The target is a spermine/spermidine acetyltransferase from Gammaproteobacteria, an enzyme that acetylates polyamines. Its binding site for the nanobody (VHH) studied here combines acidic clusters with exposed aromatic and aliphatic side chains. All structures and changes in binding are computed predictions rather than experimental observations.

Target sequence: MNISLRDVTKDNWLDVIHLEITKEQENYVALNSESIAESSFYPHYVNRAIYRDNEVVGFIQFYQELEEGLPDEFYIAQFMVDVKYQGQGIGKIATKQVISEMSAIPECKKITILYMPGHHAMRKFYSQFGFKVTEEDENDGVVMELDVVS

Starting nanobody: EVQLVESGGGVVQPGGSLRLSCAASGFTRRSPNMYWYRQAAGIERELIASISRGGLALYVDSVKGRFTISRDNSENTMYLQMNSLRAEDTGLYYCTANQFSIFIRNPEAFGYWGQGTLVTVSS

Co-folded model of the target and the binder:
Amino acid sequence: MNISLRDVTKDNWLDVIHLEITKEQENYVALNSESIAESSFYPHYVNRAIYRDNEVVGFIQFYQELEEGLPDEFYIAQFMVDVKYQGQGIGKIATKQVISEMSAIPECKKITILYMPGHHAMRKFYSQFGFKVTEEDENDGVVMELDVVS
Amino acid sequence: EVQLVESGGGVVQPGGSLRLSCAASGFTRRSPNMYWYRQAAGIERELIASISRGGLALYVDSVKGRFTISRDNSENTMYLQMNSLRAEDTGLYYCTANQFSIFIRNPEAFGYWGQGTLVTVSS
């Protein structure tokens, strides 16, 4: 099983926007088509298709926090694996790869993520990469941060 | 703690205008996405407009062209300019905010709510 991150292109974007998550998860996550369309107006947004071998299985969007005036911070804005491929360790491998990609950017000193309240598994998941909780609110979710050592 | 305070409601004649404000405080890291809902008597709250932290505005069809949502990030305040008001615009207007995607389907399930400001459109 070979996991890789590739650009979203004219050759794969339909596969990306047709990836599925559960109906419950849809309440909490933008559609990939919405995320890709938004990125057309923000050139610093980075879209990556997650491949298992030659098959698109997921999507990641990240960007430099330019709108917040925080040029040394990067945010993982979207991260999903198709429901058919969840629970197979794909998310862990993809997370390591996207952290490696962002960490190679000279401006990147901190990576942040945000997840919904009550998603206790996400705390354990991101903690394994060195993310630590910095804000927690029952109405607004959990912010975790990773300091990037350059 | 996060607080949202709506203001600017009042009584106006049909065809008139009002400008609503929502002042947000207590968000410490990222500017939130912000949303306007309205609740007419006997009806569930409905989303009418939203604005992302980056300024992307979205509207439901019934208010497009009449309402304009905007924000001032220096004051952490969102505005709703309501023009060409109609009787069916009467209701209690709430703001809400969260730090998730502007595109989530049920933003009302998360984030914070204000107390509402009353808009009455009557001759």

Numbering is sequential along each chain and follows no antibody scheme. Initially, the binder's CDR1 and CDR2 meet target E65 and E68, while CDR3 reaches target Y28, E34, M116 and the D137 to D140 segment. Each trial modifies, and is compared with, the working design, meaning the best design so far.

## Trial 1: S31H

S31H in CDR1 ranks better and enters the working design. Histidine keeps the backbone and side-chain hydrogen bonds that serine makes with target E68, and it also rests against that glutamate, as binder R30 now does. The added packing probably accounts for the gain.

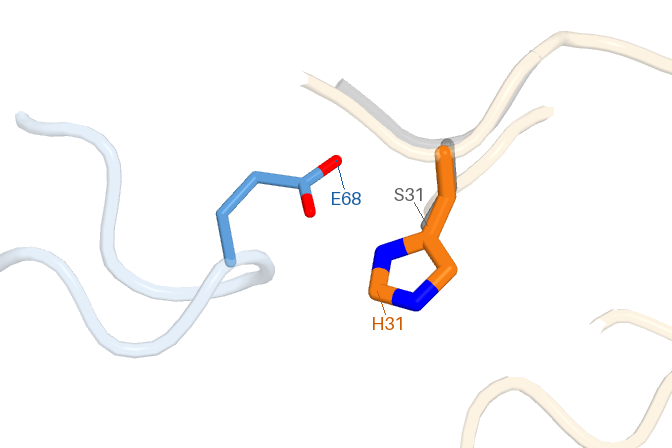
S31H beside target E68, with the old side chain in gray, the new one in orange and target residues in blue. Dashes in these pictures mark polar contacts in a single prediction; only those that persist from model to model count as bonds in the text.

## Trial 2: Y112M

Y112M in CDR3 is predicted to be neutral and is not kept. Tyrosine hydrogen-bonds to target D137 and lies against D137, N139 and D140, whereas methionine contacts only N139. A new contact between binder F27 and target D140 may offset the loss.

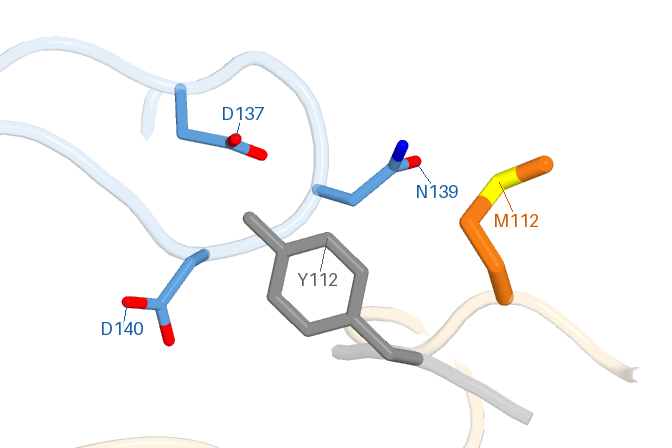
Y112M with target D137, N139 and D140.

## Trial 3: I104V

Predicted binding is unchanged by I104V in CDR3, so isoleucine stays. Isoleucine sits against target Y28 and V29, while the shorter valine only grazes N27 and Y28. Close packing here seems to contribute little.

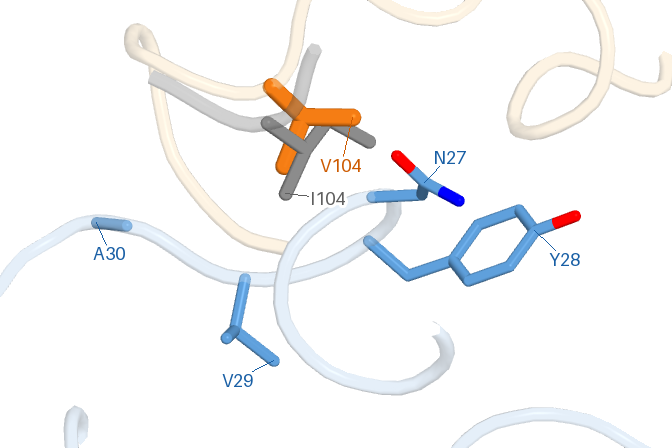
I104V beside target N27 to A30.

## Trial 4: H31L/I104L

H31L/I104L ranks worse and is discarded. Binder L31 retains the packing and backbone hydrogen bond with target E68 but cannot form the side-chain bond. Binder L104 keeps target Y28 and loses V29. The missing polar contact is a plausible cause, although neither substitution is tested alone.

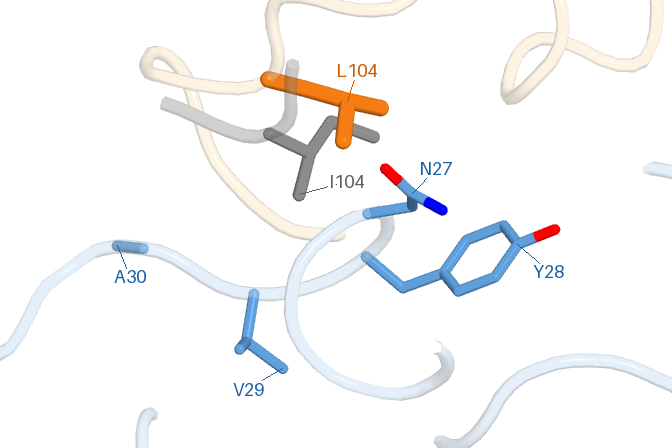
I104L with target N27, Y28, V29 and A30.

## Trial 5: R30S/R105M

R30S/R105M, spanning CDR1 and CDR3, is predicted to diminish binding sharply and is rejected. In the working design, binder R30 forms a salt bridge with target E65, and binder R105 forms one with target E34. The variant cannot be placed reliably, so its contacts are unknown. Losing two positive charges may weaken attraction to this acidic surface.

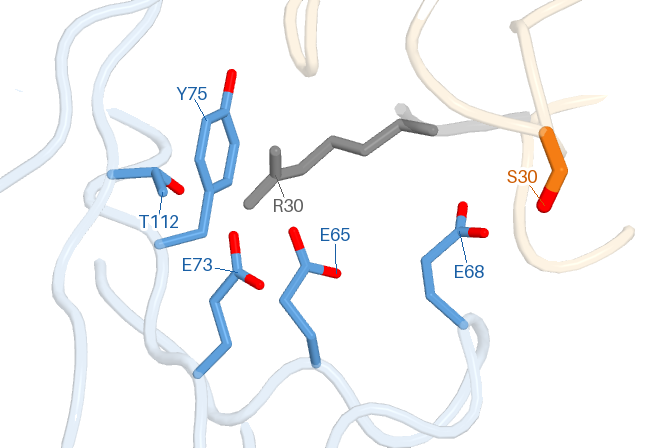
R30S, overlaid on the earlier design's pose, with target E65, E68 and Y75.

## Trial 6: I104F

I104F ranks about the same, leaving the working design as it is. Phenylalanine preserves the contacts with target Y28 and V29 and extends to M116. Together with the valine result, this suggests that the position tolerates hydrophobic side chains of different sizes.

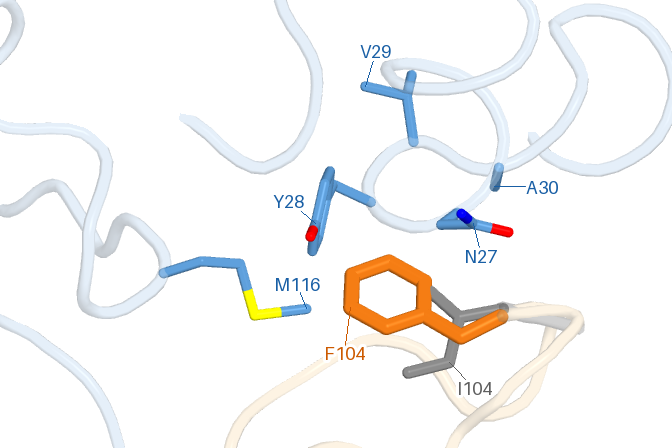
I104F with target Y28, V29 and M116.

## Trial 7: Q99S

Q99S in CDR3 is predicted to boost binding and is carried forward. Serine keeps glutamine's hydrogen bonds to target D140 and also touches L114. Binder F27 and T28 gain contacts with target D140, although binder R30 loses its salt bridge and H31 its backbone hydrogen bond. The smaller side chain may let CDR1 settle closer to target D140.

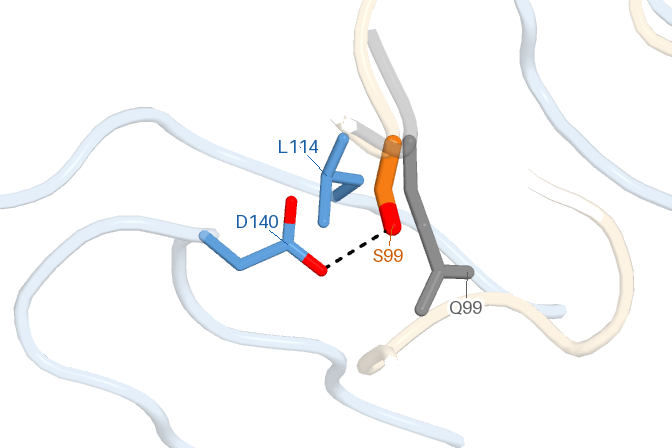
Q99S with target L114 and D140.

## Trial 8: T28R/F100L

The T28R/F100L variant is expected to be a much weaker binder and is dropped. Binder T28 in CDR1 hydrogen-bonds to target D140 and lies along E135 to D137, while binder F100 in CDR3 covers target L114, M116 and P117. No dependable arrangement emerges for the variant. Crowding by arginine, loss of the aromatic ring, or both could be responsible.

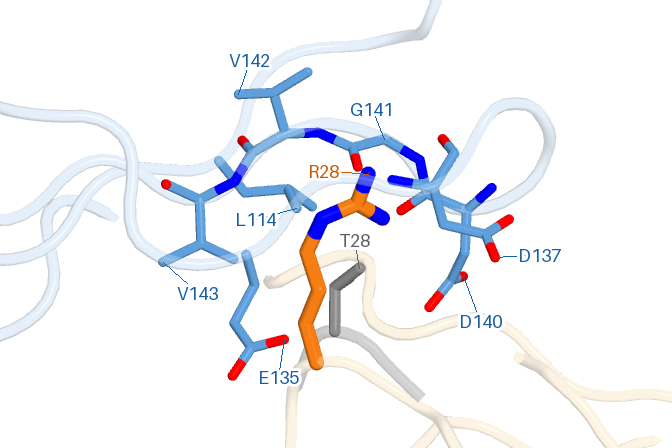
T28R, superimposed on the earlier design's pose, with target E135, D137 and D140.

## Trial 9: R29V

Predicted binding is reduced by R29V in CDR1, and arginine is retained. It forms a salt bridge with target E65 and both hydrogen-bonds to and leans on Y75. Valine merely brushes target D140, and evidently lacks the reach and charge to replace those interactions.

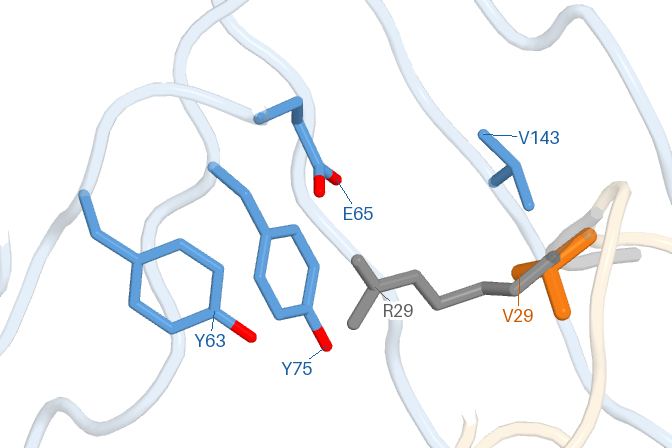
R29V with target Y63, E65, Y75 and V143.

## Trial 10: L56P

L56P in CDR2 is predicted to be deleterious and is not adopted. Leucine makes only glancing contact with target E38 and Y42, and proline with Y42, so local contacts explain little. Proline's rigid backbone may shift the binder: its F103 loses target A30 and E34, and its T28 loses a hydrogen bond to target D140, despite gains elsewhere in CDR3.

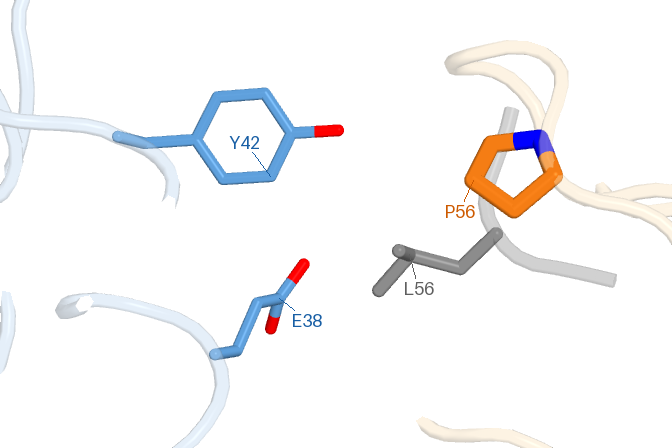
L56P beside target E38 and Y42.

## Trial 11: H31D

H31D ranks far worse, so histidine stays. Histidine hydrogen-bonds to and rests against target E68, whereas the aspartate variant has no trustworthy placement. Repulsion between the new carboxylate and that glutamate is a likely reason.

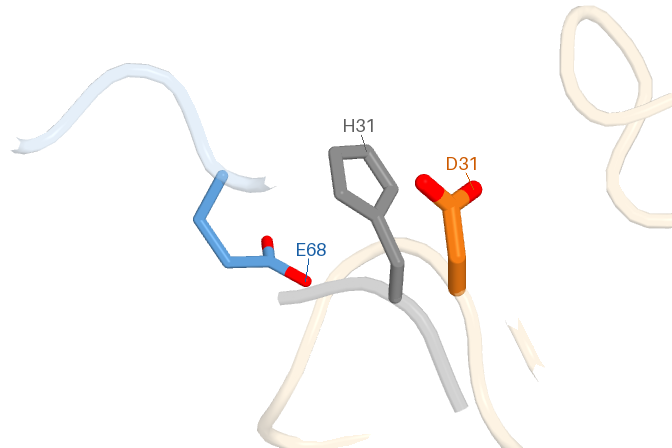
H31D beside target E68.

## Trial 12: F103D/R105I

F103D/R105I in CDR3 is predicted to be strongly deleterious and is discarded. Binder F103 lies against target A30, E34 and E38, and binder R105 touches target L31 and pairs with E34. The variant's binding geometry is uncertain. Adding a negative charge while removing a positive one probably suits these glutamates poorly, but the two effects cannot be separated.

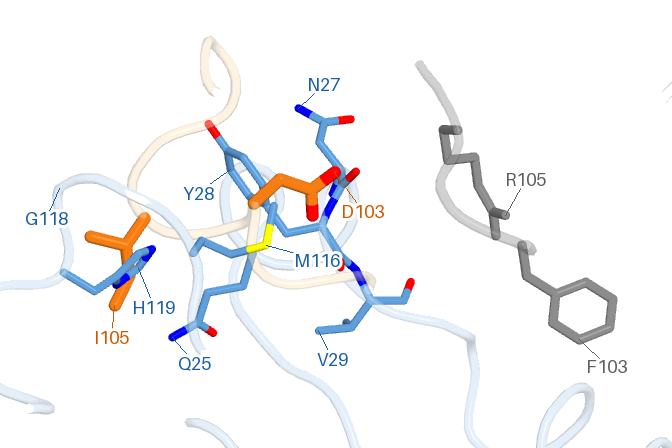
F103D/R105I, overlaid on the earlier design's pose, with target residues including N27, Y28, V29 and M116.

## Trial 13: A109L/G111H

Predicted binding is improved by A109L/G111H in CDR3, and both substitutions join the working design. Alanine has no stable target contact, whereas leucine reaches target N27 and Y28. Histidine replaces glycine's backbone hydrogen bond to target N139 with packing against that residue. The added surface may outweigh contacts lost by binder F100, F103 and F110, though neither substitution can be credited individually.

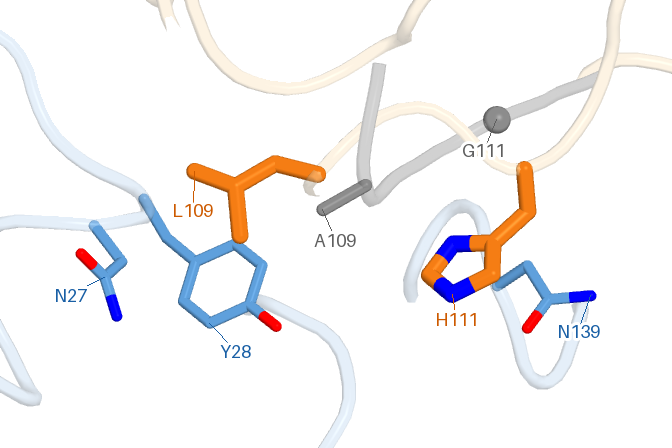
A109L/G111H with target N27, Y28 and N139.

## Trial 14: S99R

S99R is expected to give a weaker binder, and serine remains. Arginine exchanges serine's hydrogen bonds to target D140 for salt bridges with E135 and D140, but binder T28 loses its packing along target E135 to D137. As with glutamine, a long side chain here may keep CDR1 from seating closely.

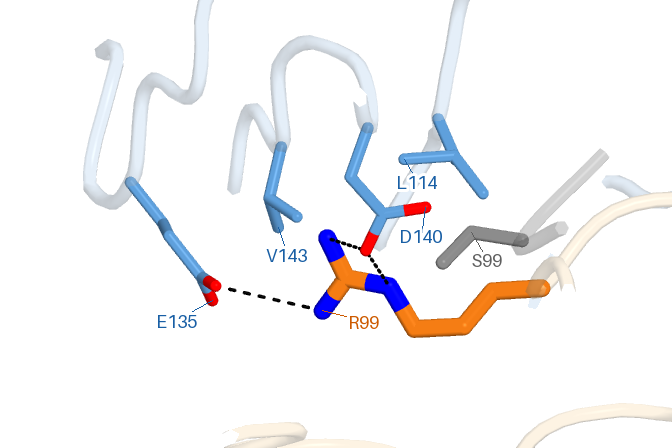
S99R with target L114, E135, D140 and V143.

## Trial 15: S101Y/Y112W

S101Y/Y112W in CDR3 ranks far worse and is rejected. Binder Y101 presses against target Y28, V29 and A30, which serine only skims. Binder W112 adds contact with target D140 but loses tyrosine's hydrogen bonds to D137 and N139. The contacts do not readily explain so large a drop, particularly since Y112M also gives up hydrogen bonding and is predicted to be neutral.

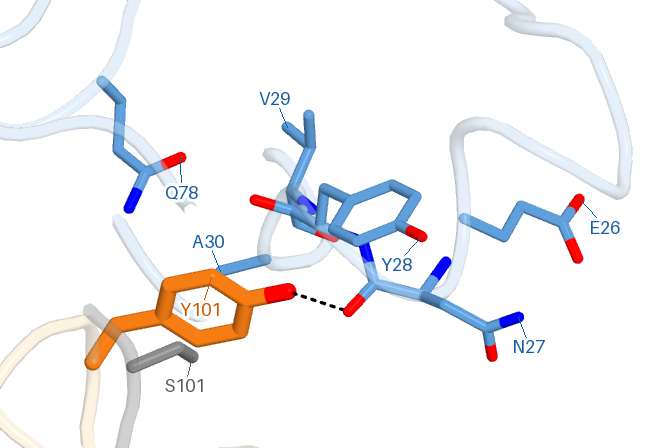
S101Y with target Y28, V29, A30 and Q78.

## Trial 16: H31R

H31R is predicted to diminish binding greatly and is not kept. In place of histidine's hydrogen bond to target E68, arginine forms a salt bridge with it and a hydrogen bond to the E67 backbone. Binder T28, L56 and F103 lose contacts while F100 and S101 gain some. Accommodating the longer side chain may shift the interface unfavorably despite the complementary charge.

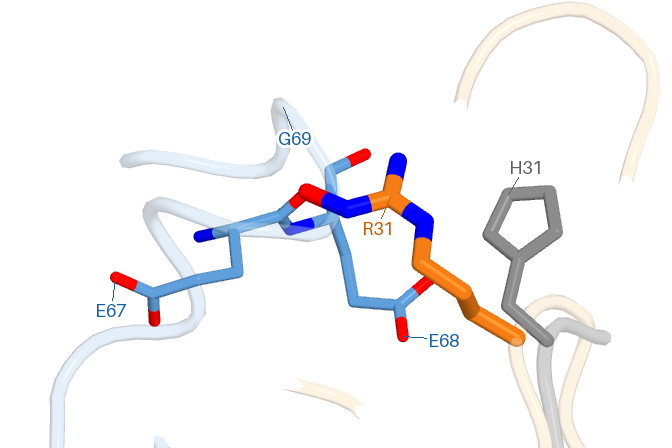
H31R with target E67, E68 and G69.

## Trial 17: R53Y

R53Y in CDR2 ranks worse, and arginine is retained. Tyrosine hydrogen-bonds to target Y63 and lies against Y63, E67 and E68, but gives up arginine's salt bridges with E65 and E68. Charge pairing appears more valuable here than aromatic packing.

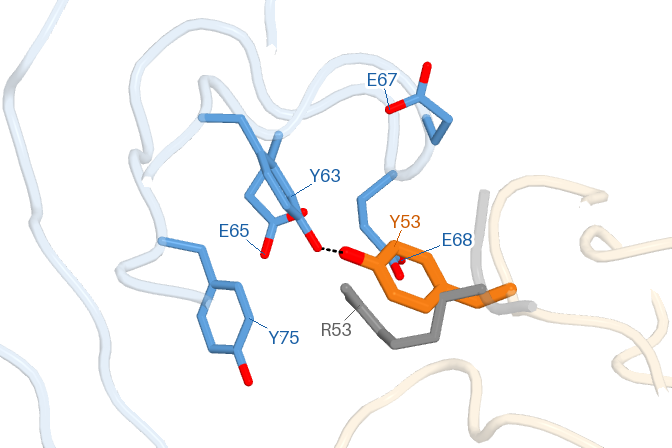
R53Y with target Y63, E65, E67 and E68.

## Final design

The best design carries S31H/Q99S/A109L/G111H. It ranks far better than the starting nanobody, and its interface is predicted with moderate confidence.

Final sequence: EVQLVESGGGVVQPGGSLRLSCAASGFTRRHPNMYWYRQAAGIERELIASISRGGLALYVDSVKGRFTISRDNSENTMYLQMNSLRAEDTGLYYCTANSFSIFIRNPELFHYWGQGTLVTVSS

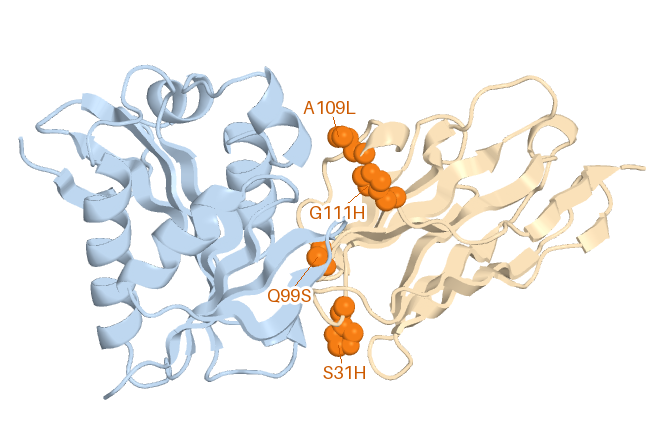
The final complex, with the target in pale blue, the binder in pale orange and side chains that differ from the start as orange spheres.

The predictions favor a binder that engages both acidic clusters and the nonpolar surface around target Y28 and M116. Facing target E65 and E68, they favor arginine at binder positions 29 and 53 and histidine at 31. At target D140, they favor a small hydrogen-bonding residue at binder position 99, alongside the closely fitted binder T28. Binder L109 and H111 are favored as a pair, adding packing at target N27, Y28 and N139. Binder F100 and F103 supply aromatic packing, although the case for keeping them, like that for T28, R30 and R105, rests on paired substitutions. Binder position 104 accepts valine or phenylalanine, and 112 accepts methionine, without predicted gain.

The predictions disfavor aspartate at binder position 31, proline at 56, the bulky Y101/W112 pair and removal of the salt-bridging arginines. They also argue against adding positive charge indiscriminately: arginine at binder position 31 or 99 forms salt bridges yet reduces predicted binding, so a side chain apparently has to fit the available space as well as complement the target's charge.